# Reading a minibinder interface on a Mor domain protein

The binder covers a surface of strands, loops and a neighboring stretch of helix, where exposed tyrosines and backbone groups lie among positively charged side chains. The target is a Mor transcription activator domain-containing protein from Hyphomicrobiales.

Target: MMTPLAPPPEVMRLAEVIGEPAALALIEAFPGLRIYVPRSPTERIMAAIGAEAAAQLARAYGGEYLKVPAAKQWRVTIYRTRGLSYADIARRVGSTEDGVWRILSRAAMTSPQLDLFDQR

Starting binder: DLSLLIALLEKRIALYEANPELLKTEEDVTEYFQELMEEIQRKAGDDEFEPEIKAIAAEFDKLEAAGDENIGEAFIAMLKEQVEKLKAAQ

The predicted pose of the binder on its target:
């Protein structure tokens, strides 16, 4: 009901390990980056996603590297459903307001629930 | 072409040798490796040097498991070995 867009497959894989809120936080901290996941979580990872999610990540990926998705289109739709302005969204994802508008316009064409939030 | 990777590794080796205090703890080394991976991705592209990065990560995991008190020196010694292997493979 309150899930207007499904996360992309690469985000779903992360969310199965650490939960969707922590997956979003990891993506926000390391968008599109390869990260080394230590078996003992670092302060940087724990600060980004919390100690419990960091431990879950280490159990699944410890001693390996992990390619963190950027998931820009998914994040734009999430931030818009949370009520952030186009300007605030653009700053968060490293885009322009015009770029945010284009993403939301395409999402509205494929997701009627998102369109309800942008009726004005 | 391995030349860019070799240069980035040598840069990190030289930085440590000029500033040994950078790598006192395991967390320092982990963040240093993370910075290196980020620089490789920025300069070479998203999926470049994946086998080489995996090899470095596997060696770092062994260093972490060994619990060496001088992990910074051990990490840099390992990077030097990787540089030599890469030069031999060119």

The 90-residue binder makes contact through helix 2, helix 3 and their connecting loop. All structures and binding effects here are computed and would need testing at the bench. Each mutant is ranked against the parent sequence, meaning the best design so far. Residues belong to the binder unless marked as the target's.

## Glu31 to Lys, Asp61 to Val

Glu31 in helix 2 forms a salt bridge with target Arg44, as Asp61 in helix 3 does with target Arg39. These replacements are likely detrimental to binding relative to the parent sequence. No reliable pose emerges, perhaps because both bridges disappear and lysine faces a like charge.

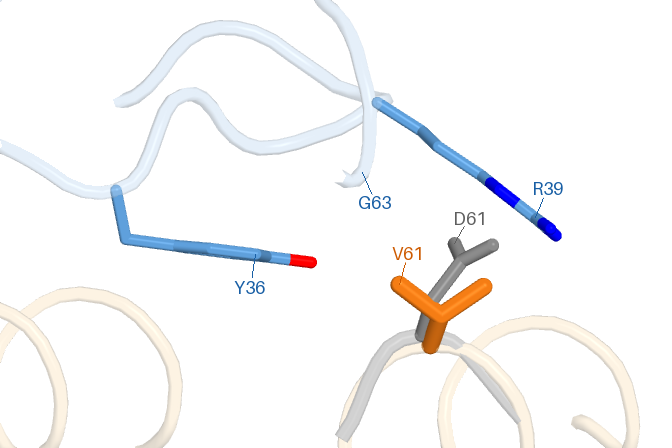
Asp61 to Val near target Tyr36, Arg39 and Gly63, with the old side chain gray, the new one orange and target residues blue. Dashes in these pictures mark polar contacts in a single prediction; a bond that most other predictions lack is treated as absent in the text.

## Gln41 to Leu, Asp61 to Leu

Gln41 in helix 2 hydrogen-bonds to the backbone of target Gly32 and Arg34, while Asp61 pairs with target Arg39. Put simply, this mutant is predicted to stick less tightly. Its placement is uncertain, but leucine side chains can supply neither polar interaction.

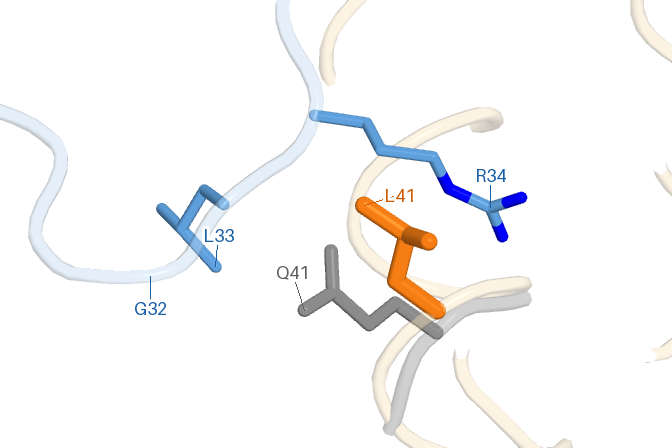
Gln41 to Leu, overlaid on the parent pose beside target Gly32, Leu33 and Arg34.

## Gly45 to Gln, Asp46 to Ile

In the loop, Gly45 grazes target Arg34, and the Asp46 backbone hydrogen-bonds to it. Predicted affinity decreases against the parent sequence. The model finds no convincing complex; possibly these less flexible residues strain the turn.

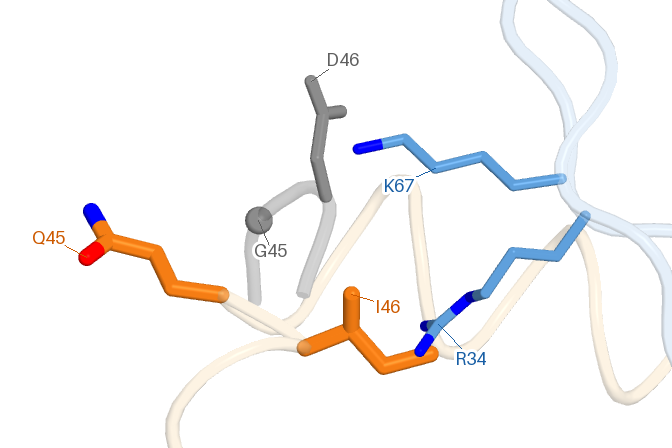
Gly45 to Gln and Asp46 to Ile, overlaid on the parent pose near target Arg34 and Lys67.

## Glu27 to Asp, Glu31 to His

Glu27 in helix 2 hydrogen-bonds to the backbone of target Glu43, and Glu31 engages target Thr42 and Arg44. The pair is likely to harm binding. Docking is unresolved, though shorter reach and a lost charge are plausible causes.

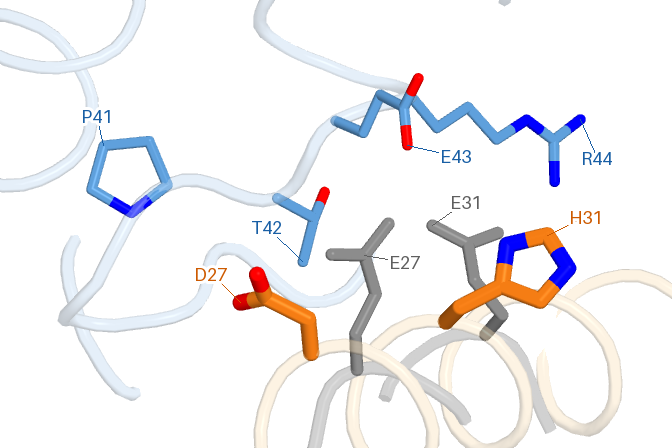
Glu27 to Asp and Glu31 to His beside target Thr42, Glu43 and Arg44.

## Gln41 to Met, Glu50 to Asp

Gln41 bonds to the target backbone, and Glu50 in helix 3 hydrogen-bonds to target Tyr65. In short, expect a looser hold. There is no dependable structure, but methionine's inability to replace the amide's hydrogen bonds may matter.

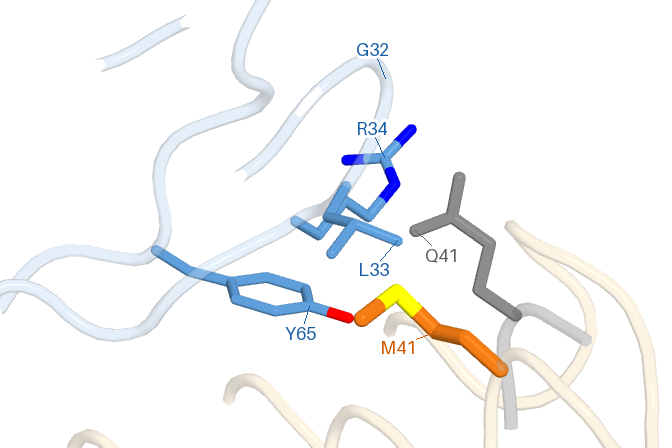
Gln41 to Met near target Gly32, Leu33, Arg34 and Tyr65.

## Phe33 to Leu, Gln41 to Glu

Phe33 in helix 2 rests against target Tyr36, while Gln41 meets the target strand. Computed affinity falls relative to the parent sequence. The binding mode is unclear; leucine may cover less tyrosine, and glutamate lacks glutamine's hydrogen-bond donor.

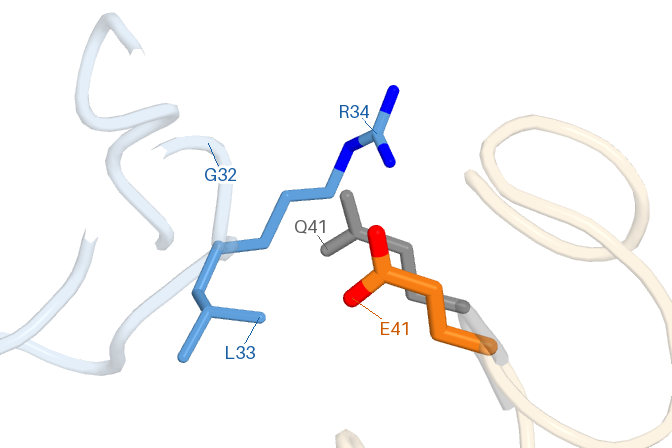
Gln41 to Glu beside target Gly32, Leu33 and Arg34.

## Ala57 to Met, Glu64 to Gly

Both helix 3 residues touch target Tyr36, with Glu64 adding a hydrogen bond. These replacements are likely unfavorable for binding. No clear pose results; glycine may weaken the helix, or methionine may fit poorly.

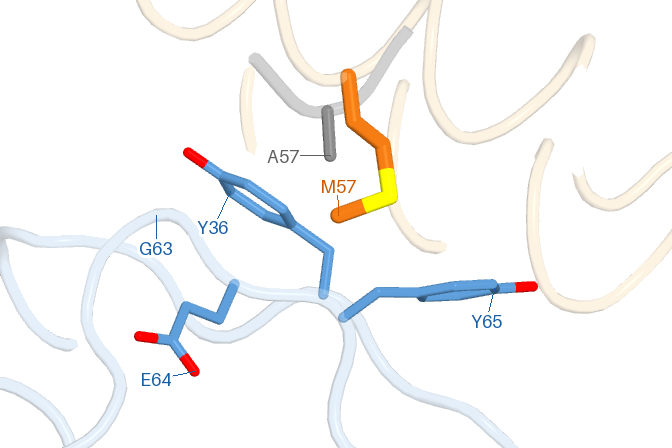
Ala57 to Met near target Tyr36, Gly63 and Tyr65.

## Glu27 to Asp, Gln34 to Asp

Glu27 bonds to the backbone of target Glu43, and Gln34 in helix 2 to that of target Arg34 and Tyr36. Simply put, the modelled grip weakens. The geometry is unreliable, but both aspartates may be too short to keep those bonds.

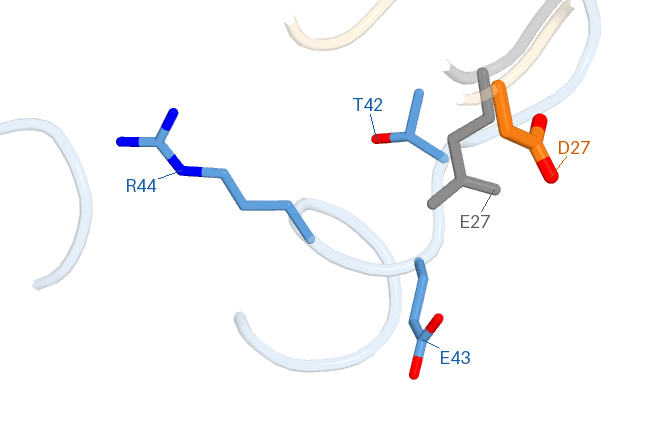
Glu27 to Asp, overlaid on the parent pose beside target Thr42, Glu43 and Arg44.

## Ile53 to Val, Ala57 to Ile

In helix 3, Ile53 lies against target Arg34 and Ala57 against target Tyr36. Predicted affinity increases over the parent sequence. The binder shifts, bringing Val53 onto target Tyr65 while Ile57 stays on target Tyr36. Better packing around these rings may outweigh the loss of Glu31's salt bridge. Both replacements carry forward.

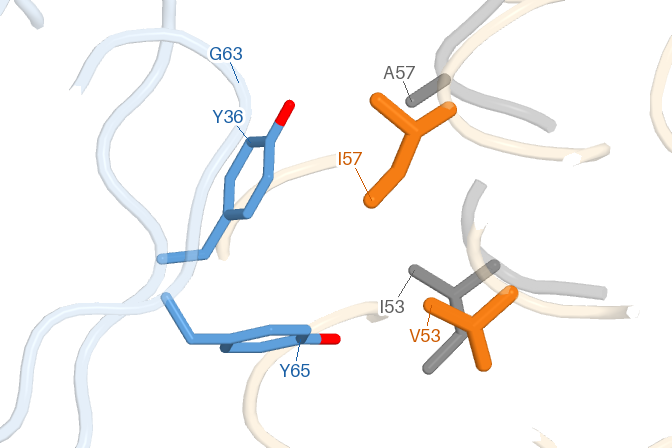
Ile53 to Val and Ala57 to Ile near target Tyr36 and Tyr65, with the old binder overlaid on the new pose.

## Asp46 to Asn, Asp61 to Gly

Asp46 now touches target Arg34, and Asp61 pairs with target Arg39. This combination is likely detrimental relative to the new parent sequence. No trustworthy pose appears; removing two acids may reduce attraction to this basic surface.

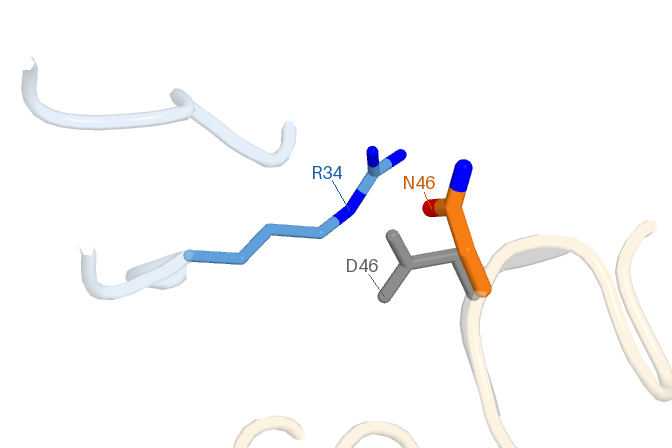
Asp46 to Asn, overlaid on the parent pose beside target Arg34.

## Thr30 to Ile, Asp61 to Met

Thr30 in helix 2 contacts target Pro38 and Thr42, while Asp61 bridges to target Arg39. Put simply, this mutant is predicted to stick far more tightly. Ile30 keeps threonine's contacts and adds target Tyr36, while Met61 trades the bridge for contact with target Gly63. Extra nonpolar packing probably helps, though neither replacement is tested alone. Both carry forward.

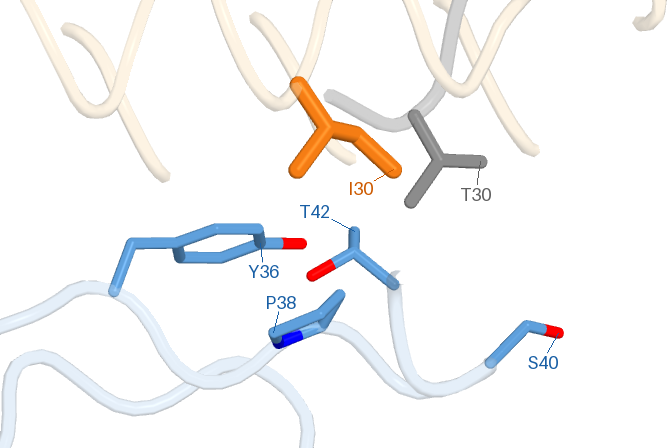
Thr30 to Ile among target Tyr36, Pro38 and Thr42.

## Gln34 to Asn, Glu64 to Asp

Gln34 bonds to the backbone of target Tyr36, a residue Glu64 now only brushes. Computed affinity drops sharply against the parent sequence. Yet Asn34 keeps the bond, and Asp64 engages target Tyr36 and Arg39. Met37 loses target Tyr36 and Glu50 loses target Arg34, but the contacts do not readily explain so large a drop.

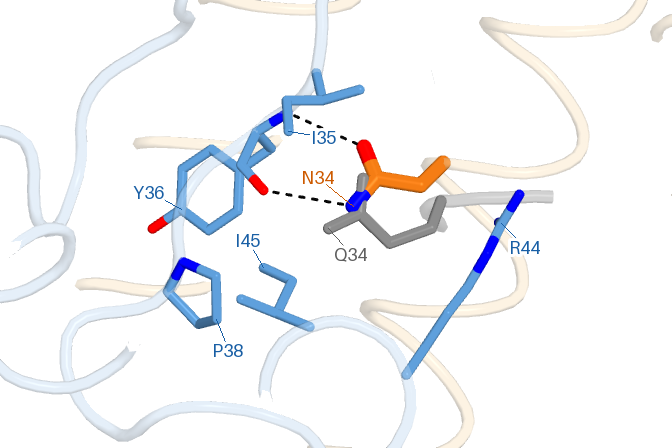
Gln34 to Asn near target Ile35, Tyr36, Pro38 and Arg44.

## Gln41 to Asp, Val53 to Asp

Gln41 bonds to the backbone of target Arg34, and Val53 leans on target Tyr65. These replacements are likely very damaging to binding. Asp41 swaps the backbone bond for a salt bridge to the same arginine, and Asp53 finds no lasting partner. The new charge pair apparently cannot repay the lost bond and packing.

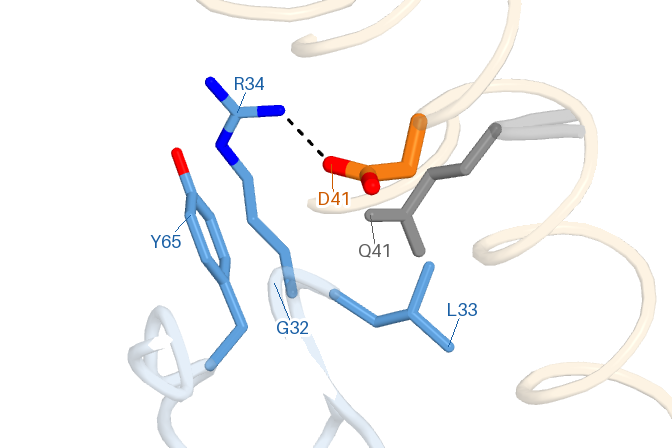
Gln41 to Asp near target Leu33, Arg34 and Tyr65.

## Glu38 to Arg, Phe60 to Arg

Glu38 in helix 2 pairs with target Arg44, and Phe60 in helix 3 sits against target Tyr36. In short, expect a much looser hold. The complex is poorly defined, plausibly because the basic surface repels the arginines and an aromatic contact is removed.

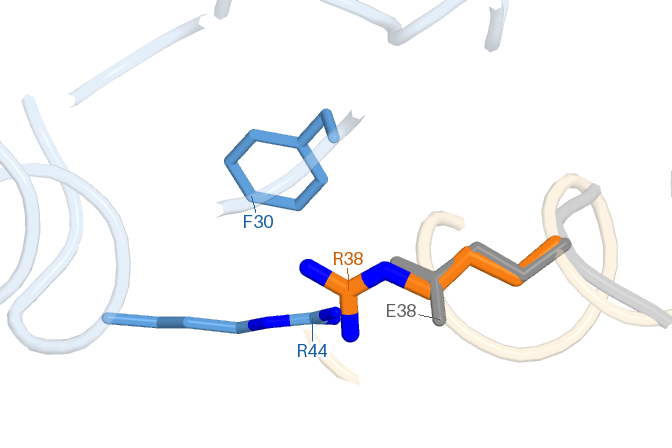
Glu38 to Arg, overlaid on the parent pose near target Phe30 and Arg44.

## Gln41 to Ser, Met61 to Asp

Gln41 touches target Leu33 and bonds to the backbone of target Arg34, while Met61 contacts target Gly63. Predicted affinity rises over the parent sequence. Ser41 keeps the backbone bond, and Asp61 regains its bridge to target Arg39. Either could account for the gain, and both carry forward.

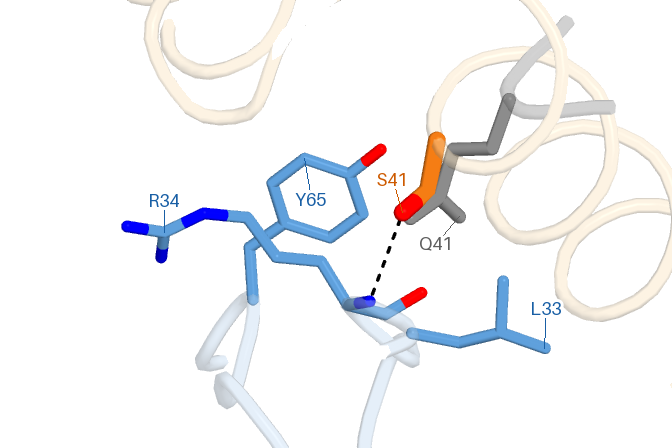
Gln41 to Ser near target Leu33, Arg34 and Tyr65.

## Glu38 to Gln, Asp46 to Gly

Glu38 and Asp46 form salt bridges with target Arg44 and Lys67, respectively. The pair of replacements is likely detrimental to binding. Gln38 hydrogen-bonds to target Arg44, and the Gly46 backbone to target Arg34. Losing two negative charges may be the cost, even though Asp47 and Glu50 pick up salt bridges.

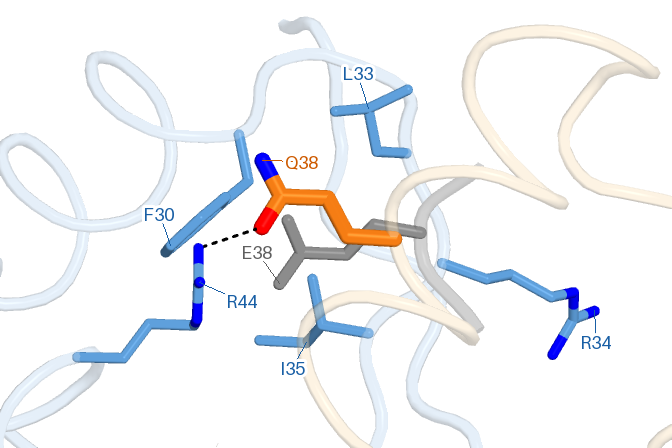
Glu38 to Gln near target Phe30, Ile35 and Arg44.

## What this target wants from a binder

The best design carries Thr30 to Ile, Gln41 to Ser, Ile53 to Val and Ala57 to Ile, with Asp61 restored. Its predicted binding is far better than the starting binder's, and its interface is modelled with confidence.

Final binder: DLSLLIALLEKRIALYEANPELLKTEEDVIEYFQELMEEISRKAGDDEFEPEVKAIIAEFDKLEAAGDENIGEAFIAMLKEQVEKLKAAQ

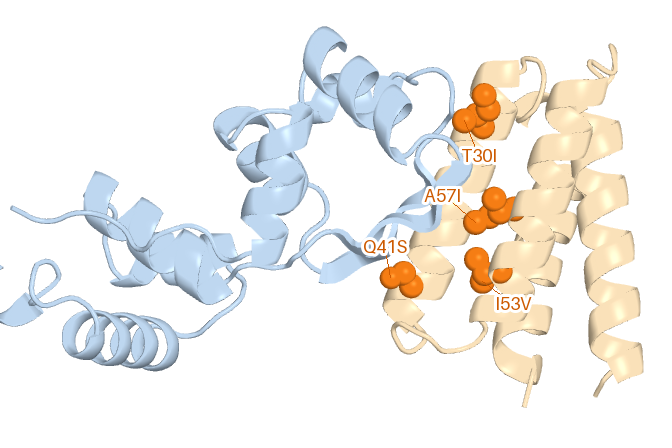
The final complex, with the target pale blue, the binder pale orange and side chains that differ from the start as orange spheres.

Replacements come in pairs throughout, so preferences at single positions are inferences. The predictions favor nonpolar cover for target Tyr36, Pro38 and Tyr65, supplied by branched Ile30, Val53 and Ile57 alongside Phe33, Met37 and Phe60. They favor neutral hydrogen-bonding side chains, Gln34 and Ser41, against the target's strand backbone. Around that center they favor acids: Glu27 and Glu31 reach the backbone of the target helix, Glu35 and Glu38 pair with target Arg44, Asp46 with target Lys67, and Asp47 with target Arg34. Asp61 pairs with target Arg39, although methionine there also appears in an improved mutant.

The predictions argue against adding positive charge to this face, stripping its acids, shortening Glu27 or Gln34, putting acidic or hydrophobic residues at binder position 41, and replacing the nonpolar residues over the target tyrosines with charged ones.